# Designing a minibinder for a Marinococcus lipoprotein, one change at a time

The target is a lipoprotein from the bacterium Marinococcus, or possibly one domain of it.

Target sequence: MRMKRLALVPLLGSVLTLSACGGPATEEIEDYDQFMETINADDFTGFAMYIYSPDVDEAKDNVFQAFDETSATLTYTNGWEYDQETKDRANENSGKMDLIHPSDDVVYVENGEVLEEFEVDGDDIQREEYEGELQAFVEKYAE

The site combines helix, strand and loop. The loop from Gly95 to Asp105 runs past Met97 and Leu99, a strand carries Glu113 to Glu117, and Asn91, Glu92 and Ser94 sit on a helix.

The binder is an 86-residue minibinder.

Starting design: GEIKLTKEEKQLYNKIIEVVVEKRLEELKKKGYDEEALKLIKYSKLREIKRYIYRKKPSNIIEVEEHIDAIFDEVLEKFEKEEENQ

Computed backbone of the complex, before any changes:
Amino acid sequence: MRMKRLALVPLLGSVLTLSACGGPATEEIEDYDQFMETINADDFTGFAMYIYSPDVDEAKDNVFQAFDETSATLTYTNGWEYDQETKDRANENSGKMDLIHPSDDVVYVENGEVLEEFEVDGDDIQREEYEGELQAFVEKYAE
Amino acid sequence: GEIKLTKEEKQLYNKIIEVVVEKRLEELKKKGYDEEALKLIKYSKLREIKRYIYRKKPSNIIEVEEHIDAIFDEVLEKFEKEEENQ
Repeated sequence: MRMKRLALVPLLGSVLTLSACGGPATEEIEDYDQFMETINADDFTGFAMYIYSPDVDEAKDNVFQAFDETSATLTYTNGWEYDQETKDRANENSGKMDLIHPSDDVVYVENGEVLEEFEVDGDDIQREEYEGELQAFVEKYAE
Repeated sequence: GEIKLTKEEKQLYNKIIEVVVEKRLEELKKKGYDEEALKLIKYSKLREIKRYIYRKKPSNIIEVEEHIDAIFDEVLEKFEKEEENQ
């Protein structure tokens, strides 16, 4: 039996996406190359963030809380925790216009194209009104 | 903000931005910045330029070049002020 036919059966619930239906609020991809491959795929649709700065790393739970009440999942990696060789590669990639590299931004991507960005500031995200603004951004695209 | 650049426009901007930025980095090198400082400036300013393009959606490449020049003029101004304070 070919698995391709079995994979088509899950599409009977086409109004639901796997990541949107009961998925976790966040999904960490710890490997940088895997993270970049995932979010830069031509068919990637969803929310992504590369945690770049230490103050966003310290405040990352406030970013995650904005997703907790939604059906959306944030695909993220913690770039602050990478070794220096990986940080150097990420820094080089972060300025390339043809790569999705959301350094301290939460971005919404639809079929490989960034539609909108929300800039995360580590001090501001700890305030309820700013976290609420991020949640509104998430809800705008979460369906 | 909302992003409207096509894939082809992104690739064109990459090429032009790299050329203009490398020209400005050579200027800073002649002013005495070492390679490690130039690398840090390069990556930081490339990120800033990318965000500018995505958020402000400049109408043409001349606006992009003017913005890059303004960014690097500020770097040079800060360097000159630090020399005056020493």

In the starting model, Ile3, in the loop before helix 1, pairs backbone to backbone with the target's Leu115. On helix 1, Lys10 forms a salt bridge with Glu113 and Asn14 hydrogen-bonds to the backbone of Met97. Helix 2 supplies Tyr43, Arg47, Lys50, Arg51, Ile53, Tyr54 and Arg55. Structures and outcomes alike are computed from modelled interfaces, not measured, so whether any design really binds is unknown.

Each round makes its changes to the template, the best design so far.

## Round 1: isoleucine 3 to glutamate, lysine 10 to arginine

Q: What happens when the first loop gains an acid and helix 1 swaps one basic residue for another?

A: The variant underperforms the template in silico by a wide margin, so the template stays. Ile3 had its backbone pairing with Leu115, and Lys10 had packed on Met97 and bridged to Glu113. The new model is too uncertain to show what replaces them. Glu3 would bring negative charge near the target's Glu116 and Glu117, which may be part of the problem.

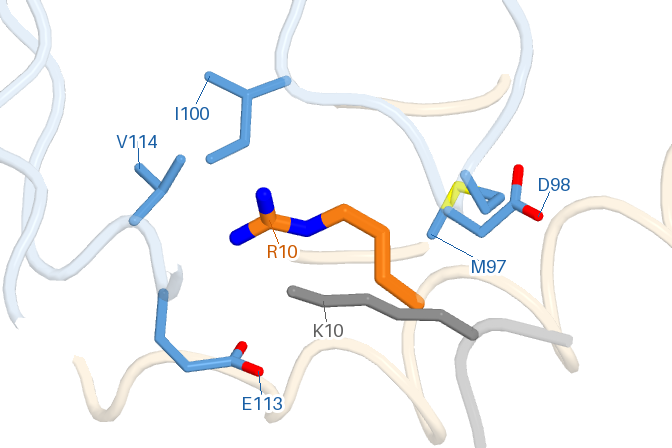
Lysine 10 to arginine, laid onto the template's pose, with the old side chain gray, the new one orange and target residues Met97, Asp98, Ile100, Glu113 and Val114 blue. Here and below, any dashes link polar atoms that lie close in one sampled model; the discussion ignores those that don't recur across predictions.

## Round 2: isoleucine 3 to valine, arginine 55 to methionine

Q: Can the loop take a slightly smaller hydrophobic residue while helix 2 trades a charged residue for a neutral one?

A: Again the pair underperforms in silico, and heavily; the template is unchanged. Arg55 had formed salt bridges with Asp105, Glu117 and Glu119. Methionine has no charge to offer those acids, a likely cost, though the valine came with it and the new pose can't be trusted in detail.

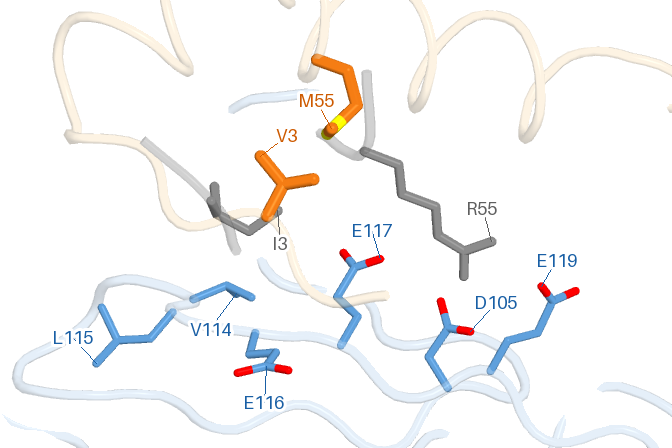
Arginine 55 to methionine and isoleucine 3 to valine, laid onto the template's pose, near target residues Asp105, Val114, Leu115, Glu116, Glu117 and Glu119.

## Round 3: leucine 5 to alanine, isoleucine 53 to valine

Q: What if two hydrophobic side chains, one in the first loop and one on helix 2, are both trimmed?

A: In silico, this variant falls far short of the template, which carries on. Ile53 had packed on Met97, while Leu5 had made only slight contact with Met97 and Glu113. Both replacements are smaller, so lost hydrophobic bulk is a plausible reason, but no reliable new contacts are available to test it.

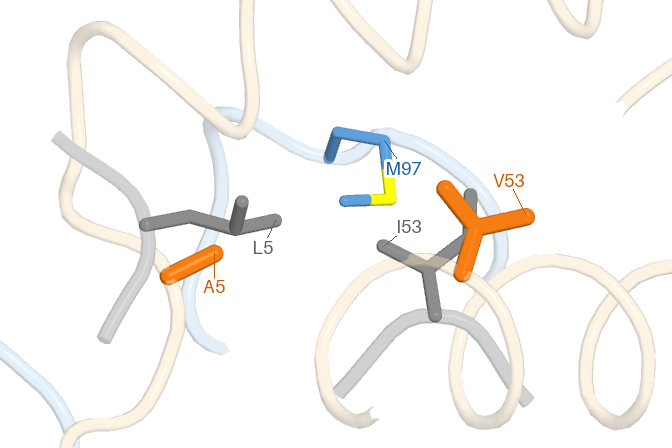
Leucine 5 to alanine and isoleucine 53 to valine, laid onto the template's pose, near target residue Met97.

## Round 4: arginine 47 to aspartate, lysine 50 to tyrosine

Q: How does helix 2 fare with an acid at 47 and an aromatic ring at 50?

A: It underperforms the template badly in silico, and neither change is kept. Arg47 had packed on Tyr52 and Ser94, with a hydrogen bond to Ser94. Lys50 had reached the backbone of Ser94, Lys96 and Leu99. Tyrosine lacks lysine's long, charged amine and aspartate is much shorter than arginine, so both may give up reach. The uncertain model can't confirm this.

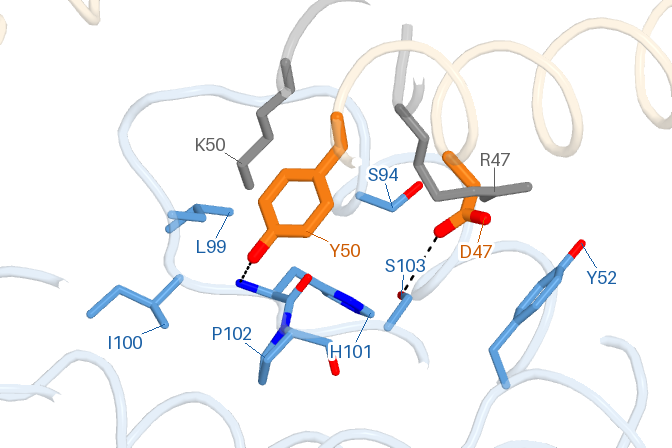
Lysine 50 to tyrosine and arginine 47 to aspartate, near target residues Tyr52, Ser94, Leu99, Ile100, His101, Pro102 and Ser103.

## Round 5: isoleucine 3 to alanine, isoleucine 53 to valine

Q: Does trimming position 3 to a methyl group work alongside valine at 53?

A: No: the pair is far behind the template in silico, and the template holds. Ile3's contact was through its backbone, which alanine also has, so the known contacts don't explain a loss there. Ile53's packing on Met97 may weaken with a smaller side chain, but the two effects can't be separated.

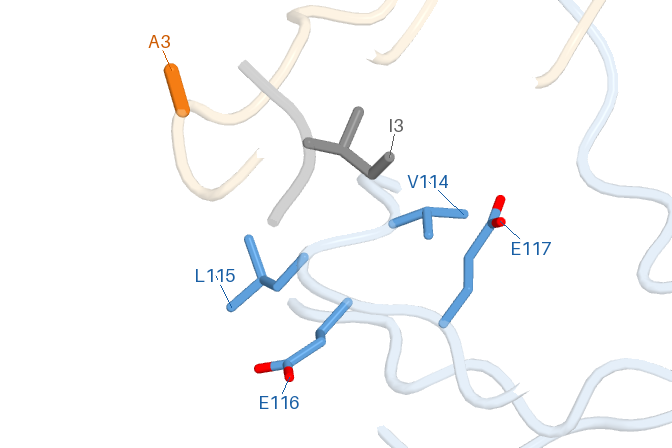
Isoleucine 3 to alanine, laid onto the template's pose, near target residues Val114, Leu115, Glu116 and Glu117.

## Round 6: lysine 45 to arginine, isoleucine 68 to leucine

Q: What do two conservative swaps do, one on helix 2 and one on helix 3?

A: They underperform the template in silico, by less than the earlier pairs, and are dropped. Neither original residue had a steady contact with the target, so the interface offers no explanation.

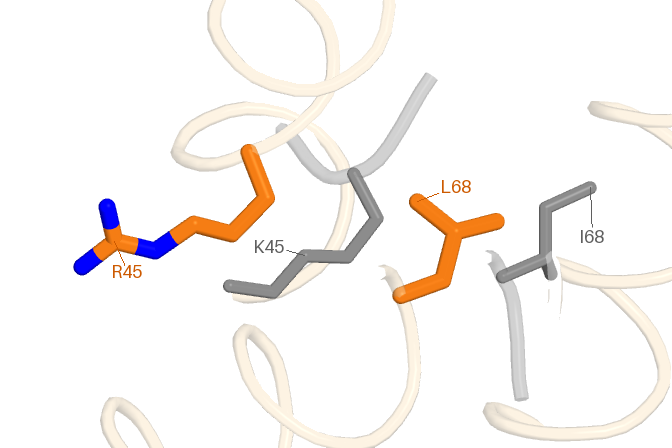
Lysine 45 to arginine and isoleucine 68 to leucine, with no target residue close enough to be drawn.

## Round 7: isoleucine 3 to tryptophan, lysine 39 to histidine

Q: Might a large aromatic ring suit the first loop, with histidine at 39 on helix 2?

A: The prediction is strongly against it: the variant underperforms in silico and the template remains. Lys39 had made only glancing contact with Asp88, while Ile3 had paired with Leu115. Tryptophan's bulk may not fit beside the strand, but the new pose is too doubtful to tell.

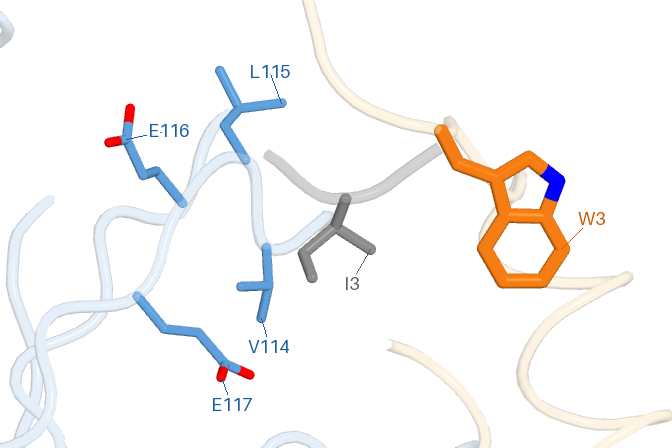
Isoleucine 3 to tryptophan, laid onto the template's pose, near target residues Val114, Leu115, Glu116 and Glu117.

## Round 8: leucine 25 to isoleucine, serine 44 to glycine

Q: What follows from two changes on helices 1 and 2, at positions without steady target contacts?

A: This pair outperforms the template in silico and becomes the new template. Neither new residue touches the target steadily either. Elsewhere, Glu18 now hydrogen-bonds to the backbone of Met97 and Leu46 packs on Gly95, while Lys10 loses its packing on Met97. The benefit may be indirect, through a small shift of the helices, but the contacts don't settle it.

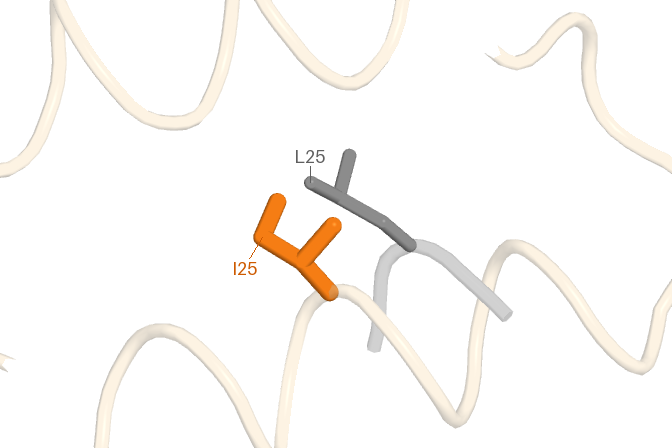
Leucine 25 to isoleucine, with no target residue close enough to be drawn.

## Round 9: asparagine 14 to glutamine, glutamate 18 to aspartate

Q: On helix 1, what if one side chain grows by a carbon and another shrinks by one?

A: The variant outperforms the template in silico and replaces it. Gln14 keeps the hydrogen bond to Met97's backbone and the packing on Met97, though Asn14's bond to Asp98 goes. The shorter Asp18 loses Glu18's contacts with Met97. The whole pose shifts, and Lys10 packs on Met97 again. Glutamine's extra length may help it reach the loop, but the pair shares the credit.

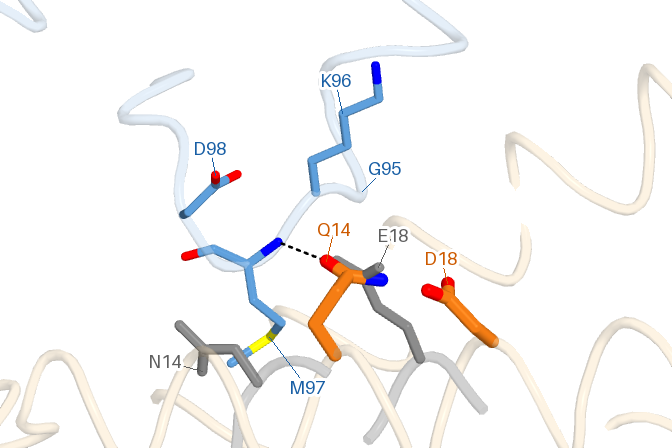
Asparagine 14 to glutamine and glutamate 18 to aspartate, near target residues Gly95, Lys96, Met97 and Asp98.

## Round 10: alanine 37 to serine, lysine 45 to leucine

Q: What do a small polar residue at 37 and a hydrophobic one at 45 do for helix 2?

A: Together they outperform the template in silico, and both are carried forward. Neither position touches the target steadily before or after. Around them, Lys4 now packs on Leu115 and Tyr54 on Glu117, while Arg47 trades its hydrogen bond to Ser94 for packing on Ser103. Why the changes cause this is unclear.

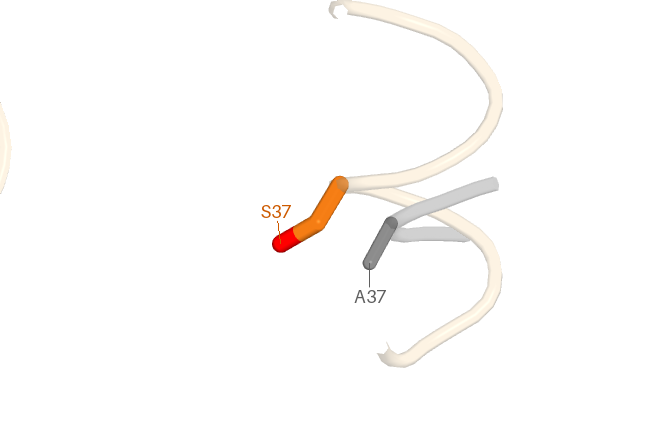
Alanine 37 to serine, with no target residue close enough to be drawn.

## Round 11: tyrosine 54 to arginine, arginine 55 to lysine

Q: Can helix 2 carry arginine at 54 and lysine at 55?

A: It underperforms the template by a large margin in silico, so neither is kept. Tyr54 had packed on Val114 and Glu117; Arg54 keeps only Val114. Arg55 had bridged to Asp105 and Glu119, whereas Lys55 packs on Glu117 without a salt bridge. Positive charge alone seems not to replace what the original pair does.

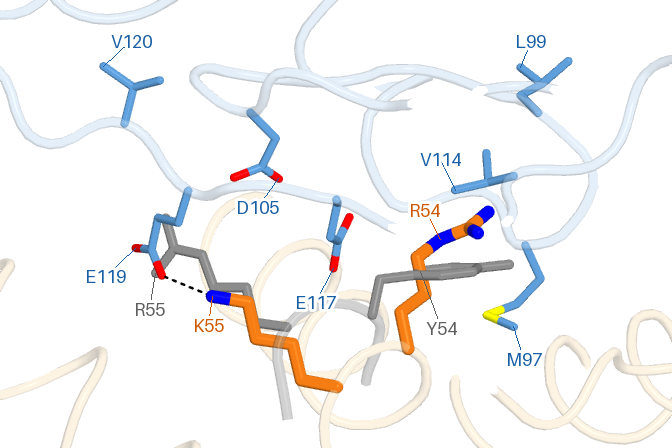
Arginine 55 to lysine and tyrosine 54 to arginine, near target residues Met97, Leu99, Asp105, Val114, Glu117, Glu119 and Val120.

## Round 12: glutamine 14 to methionine, tyrosine 54 to aspartate

Q: What if helix 1 loses a polar group while helix 2 gains an acid?

A: In silico the result is far worse than the template, which stays. Met14 still packs on Met97 but can't make glutamine's hydrogen bond to its backbone. Asp54 sits close to Glu117, where like charges should repel. Lys10's salt bridge with Glu113 disappears too.

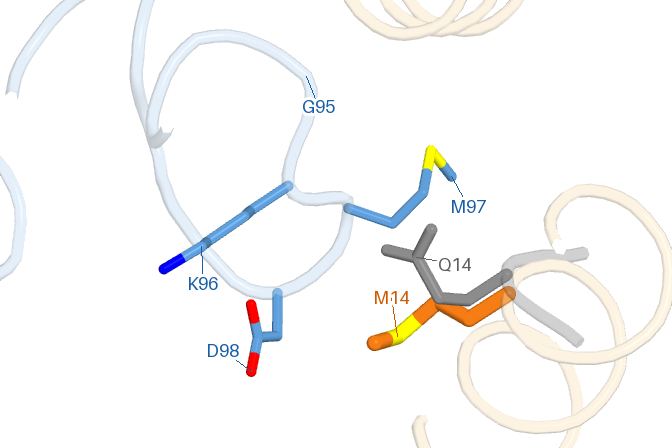
Glutamine 14 to methionine, near target residues Gly95, Lys96, Met97 and Asp98.

## Round 13: glutamate 2 to methionine, arginine 47 to histidine

Q: How do a hydrophobic residue near the start of the chain and a shorter ring at 47 perform?

A: The pair underperforms the template in silico and is set aside. Met2 gains packing on Val114, Glu116 and Glu117, and its backbone bonds to Leu115, but Ile3's pairing there is lost. His47 makes only slight contacts where Arg47 had packed on Tyr52, Ser94 and Ser103 and hydrogen-bonded to Tyr52. Histidine's shorter reach may outweigh the gains at position 2.

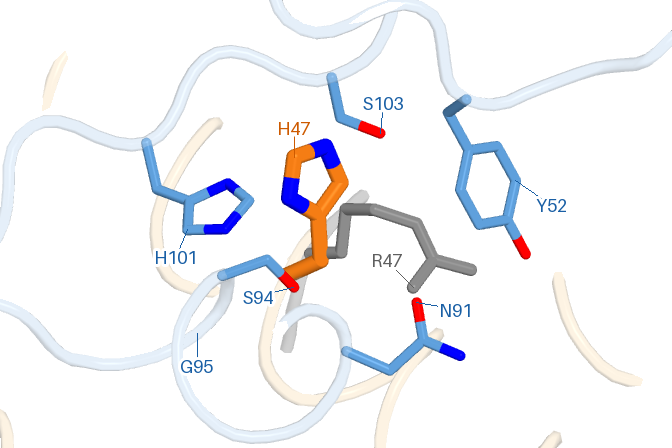
Arginine 47 to histidine, near target residues Tyr52, Asn91, Ser94, Gly95, His101 and Ser103.

## Round 14: lysine 10 to valine, isoleucine 53 to methionine

Q: Can two hydrophobic residues serve at 10 and 53?

A: This variant greatly underperforms the template in silico, and the template is untouched. Val10 still packs on Met97 but, being uncharged, can't bridge to Glu113. Met53 keeps Ile53's packing on Met97. The lost salt bridge is a reasonable suspect, though the pair was tested together.

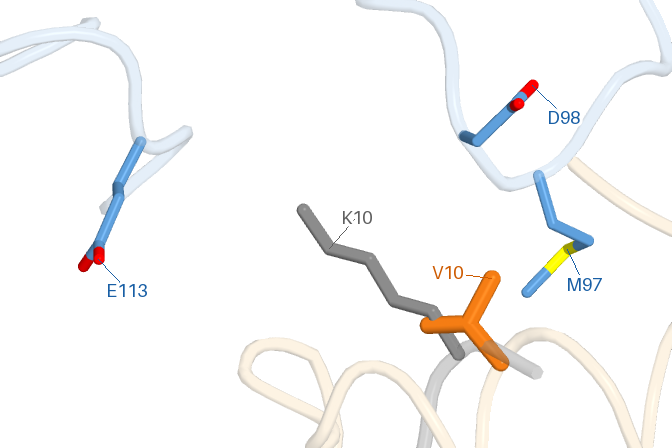
Lysine 10 to valine, near target residues Met97, Asp98 and Glu113.

## Round 15: lysine 10 to phenylalanine, glutamine 14 to tyrosine

Q: What about two aromatic rings on helix 1?

A: They leave the design far behind the template in silico, and it keeps its lysine and glutamine. Phe10 has no steady contact, losing both the packing on Met97 and the salt bridge with Glu113. Tyr14 retains the bond to Met97's backbone and its packing. The visible loss is thus at 10, where an uncharged ring can't answer an acid, but Tyr14 isn't cleared.

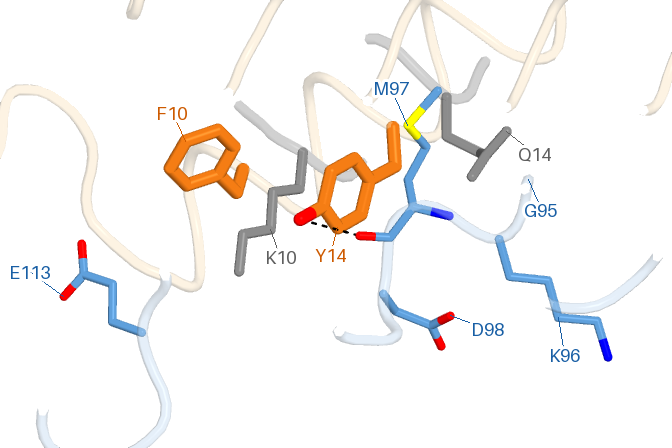
Glutamine 14 to tyrosine and lysine 10 to phenylalanine, near target residues Gly95, Lys96, Met97, Asp98 and Glu113.

## Round 16: isoleucine 3 to arginine, tyrosine 54 to alanine

Q: Does a positive charge suit position 3 while helix 2 gives up a ring?

A: Here too the variant underperforms in silico, and the template continues. Arg3 has no steady target contact, so Ile3's pairing with Leu115 is gone. Ala54 still packs on Glu117 but not on Val114, as might be expected from so small a side chain.

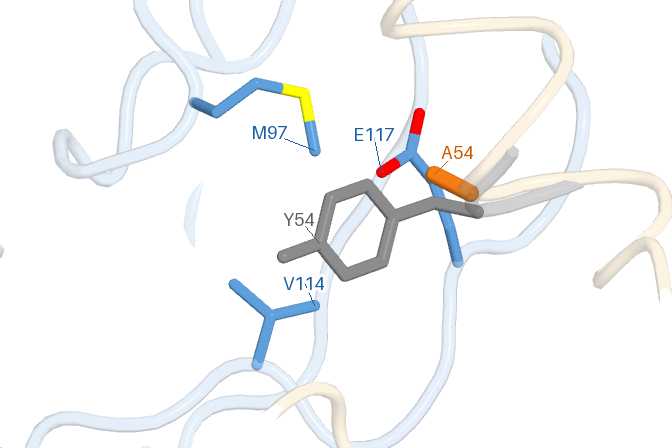
Tyrosine 54 to alanine, near target residues Met97, Val114 and Glu117.

## Round 17: glutamate 2 to lysine, leucine 12 to tyrosine

Q: What do a reversed charge at 2 and a ring at 12 on helix 1 bring?

A: The pair underperforms the template in silico and isn't adopted. Lys2 packs on Tyr141, where Glu2 had made only slight contacts, and Tyr12, like Leu12, has no steady contact. Lys50 loses its hydrogen bond to Ser94's backbone, but the contacts don't clearly explain the result.

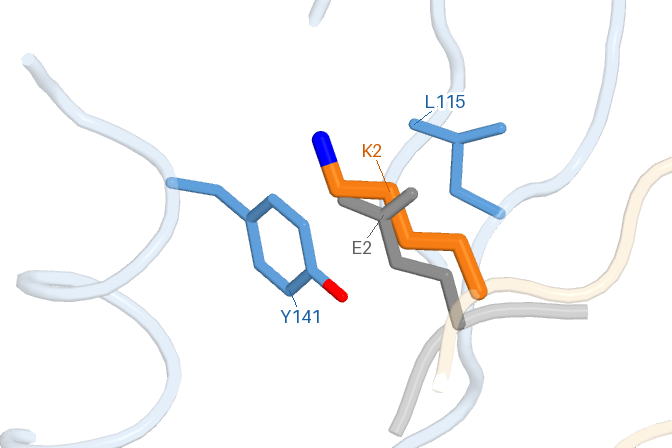
Glutamate 2 to lysine, near target residues Leu115 and Tyr141.

## The best design

The template from round 10 is the overall best, and it far outperforms the starting design in silico. It carries six changes: glutamine 14, aspartate 18, isoleucine 25, serine 37, glycine 44 and leucine 45.

Final sequence: GEIKLTKEEKQLYQKIIDVVVEKRIEELKKKGYDEESLKLIKYGLLREIKRYIYRKKPSNIIEVEEHIDAIFDEVLEKFEKEEENQ

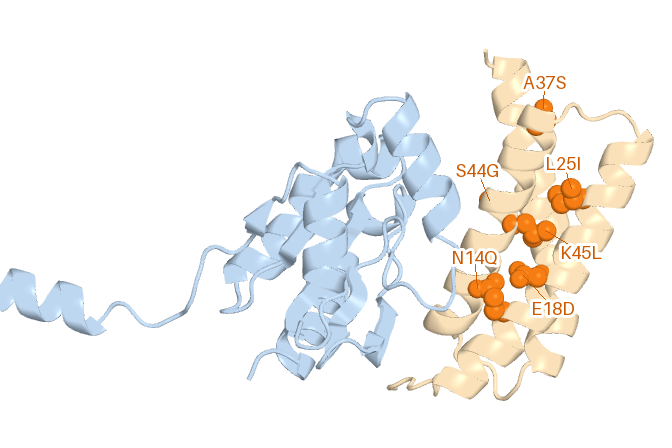
The whole final complex, with the target pale blue, the binder pale orange and the side chains that differ from the start shown as orange spheres.

## What this target wants from a binder

The predictions favor basic side chains facing the target's acids. Lysine at 10 packs on Met97 and meets Glu113; arginine at 55 meets Asp105 and Glu119. Uncharged replacements at either position fare poorly, and so do swaps between lysine and arginine, though always with a second change present.

Around Met97, they favor a side chain at 14 that can both pack and hydrogen-bond to the loop's backbone, as glutamine does, with a hydrophobic residue at 53. On helix 2, long basic residues at 47 and 50 reach the Ser94 to Leu99 region and Tyr52, and shorter or acidic replacements at 47 look unfavorable. Tyrosine at 54 covers Val114 and Glu117; arginine, alanine and aspartate there all accompany losses, and an acid beside Glu117 is best avoided.

Isoleucine at 3 is the safest choice for pairing with Leu115. Five replacements come out behind, but each had a partner, and the contacts don't show why the side chain matters. Finally, positions away from the interface deserve attention: the pairs at 25 and 44, and at 37 and 45, improve the prediction without touching the target, for reasons that remain open.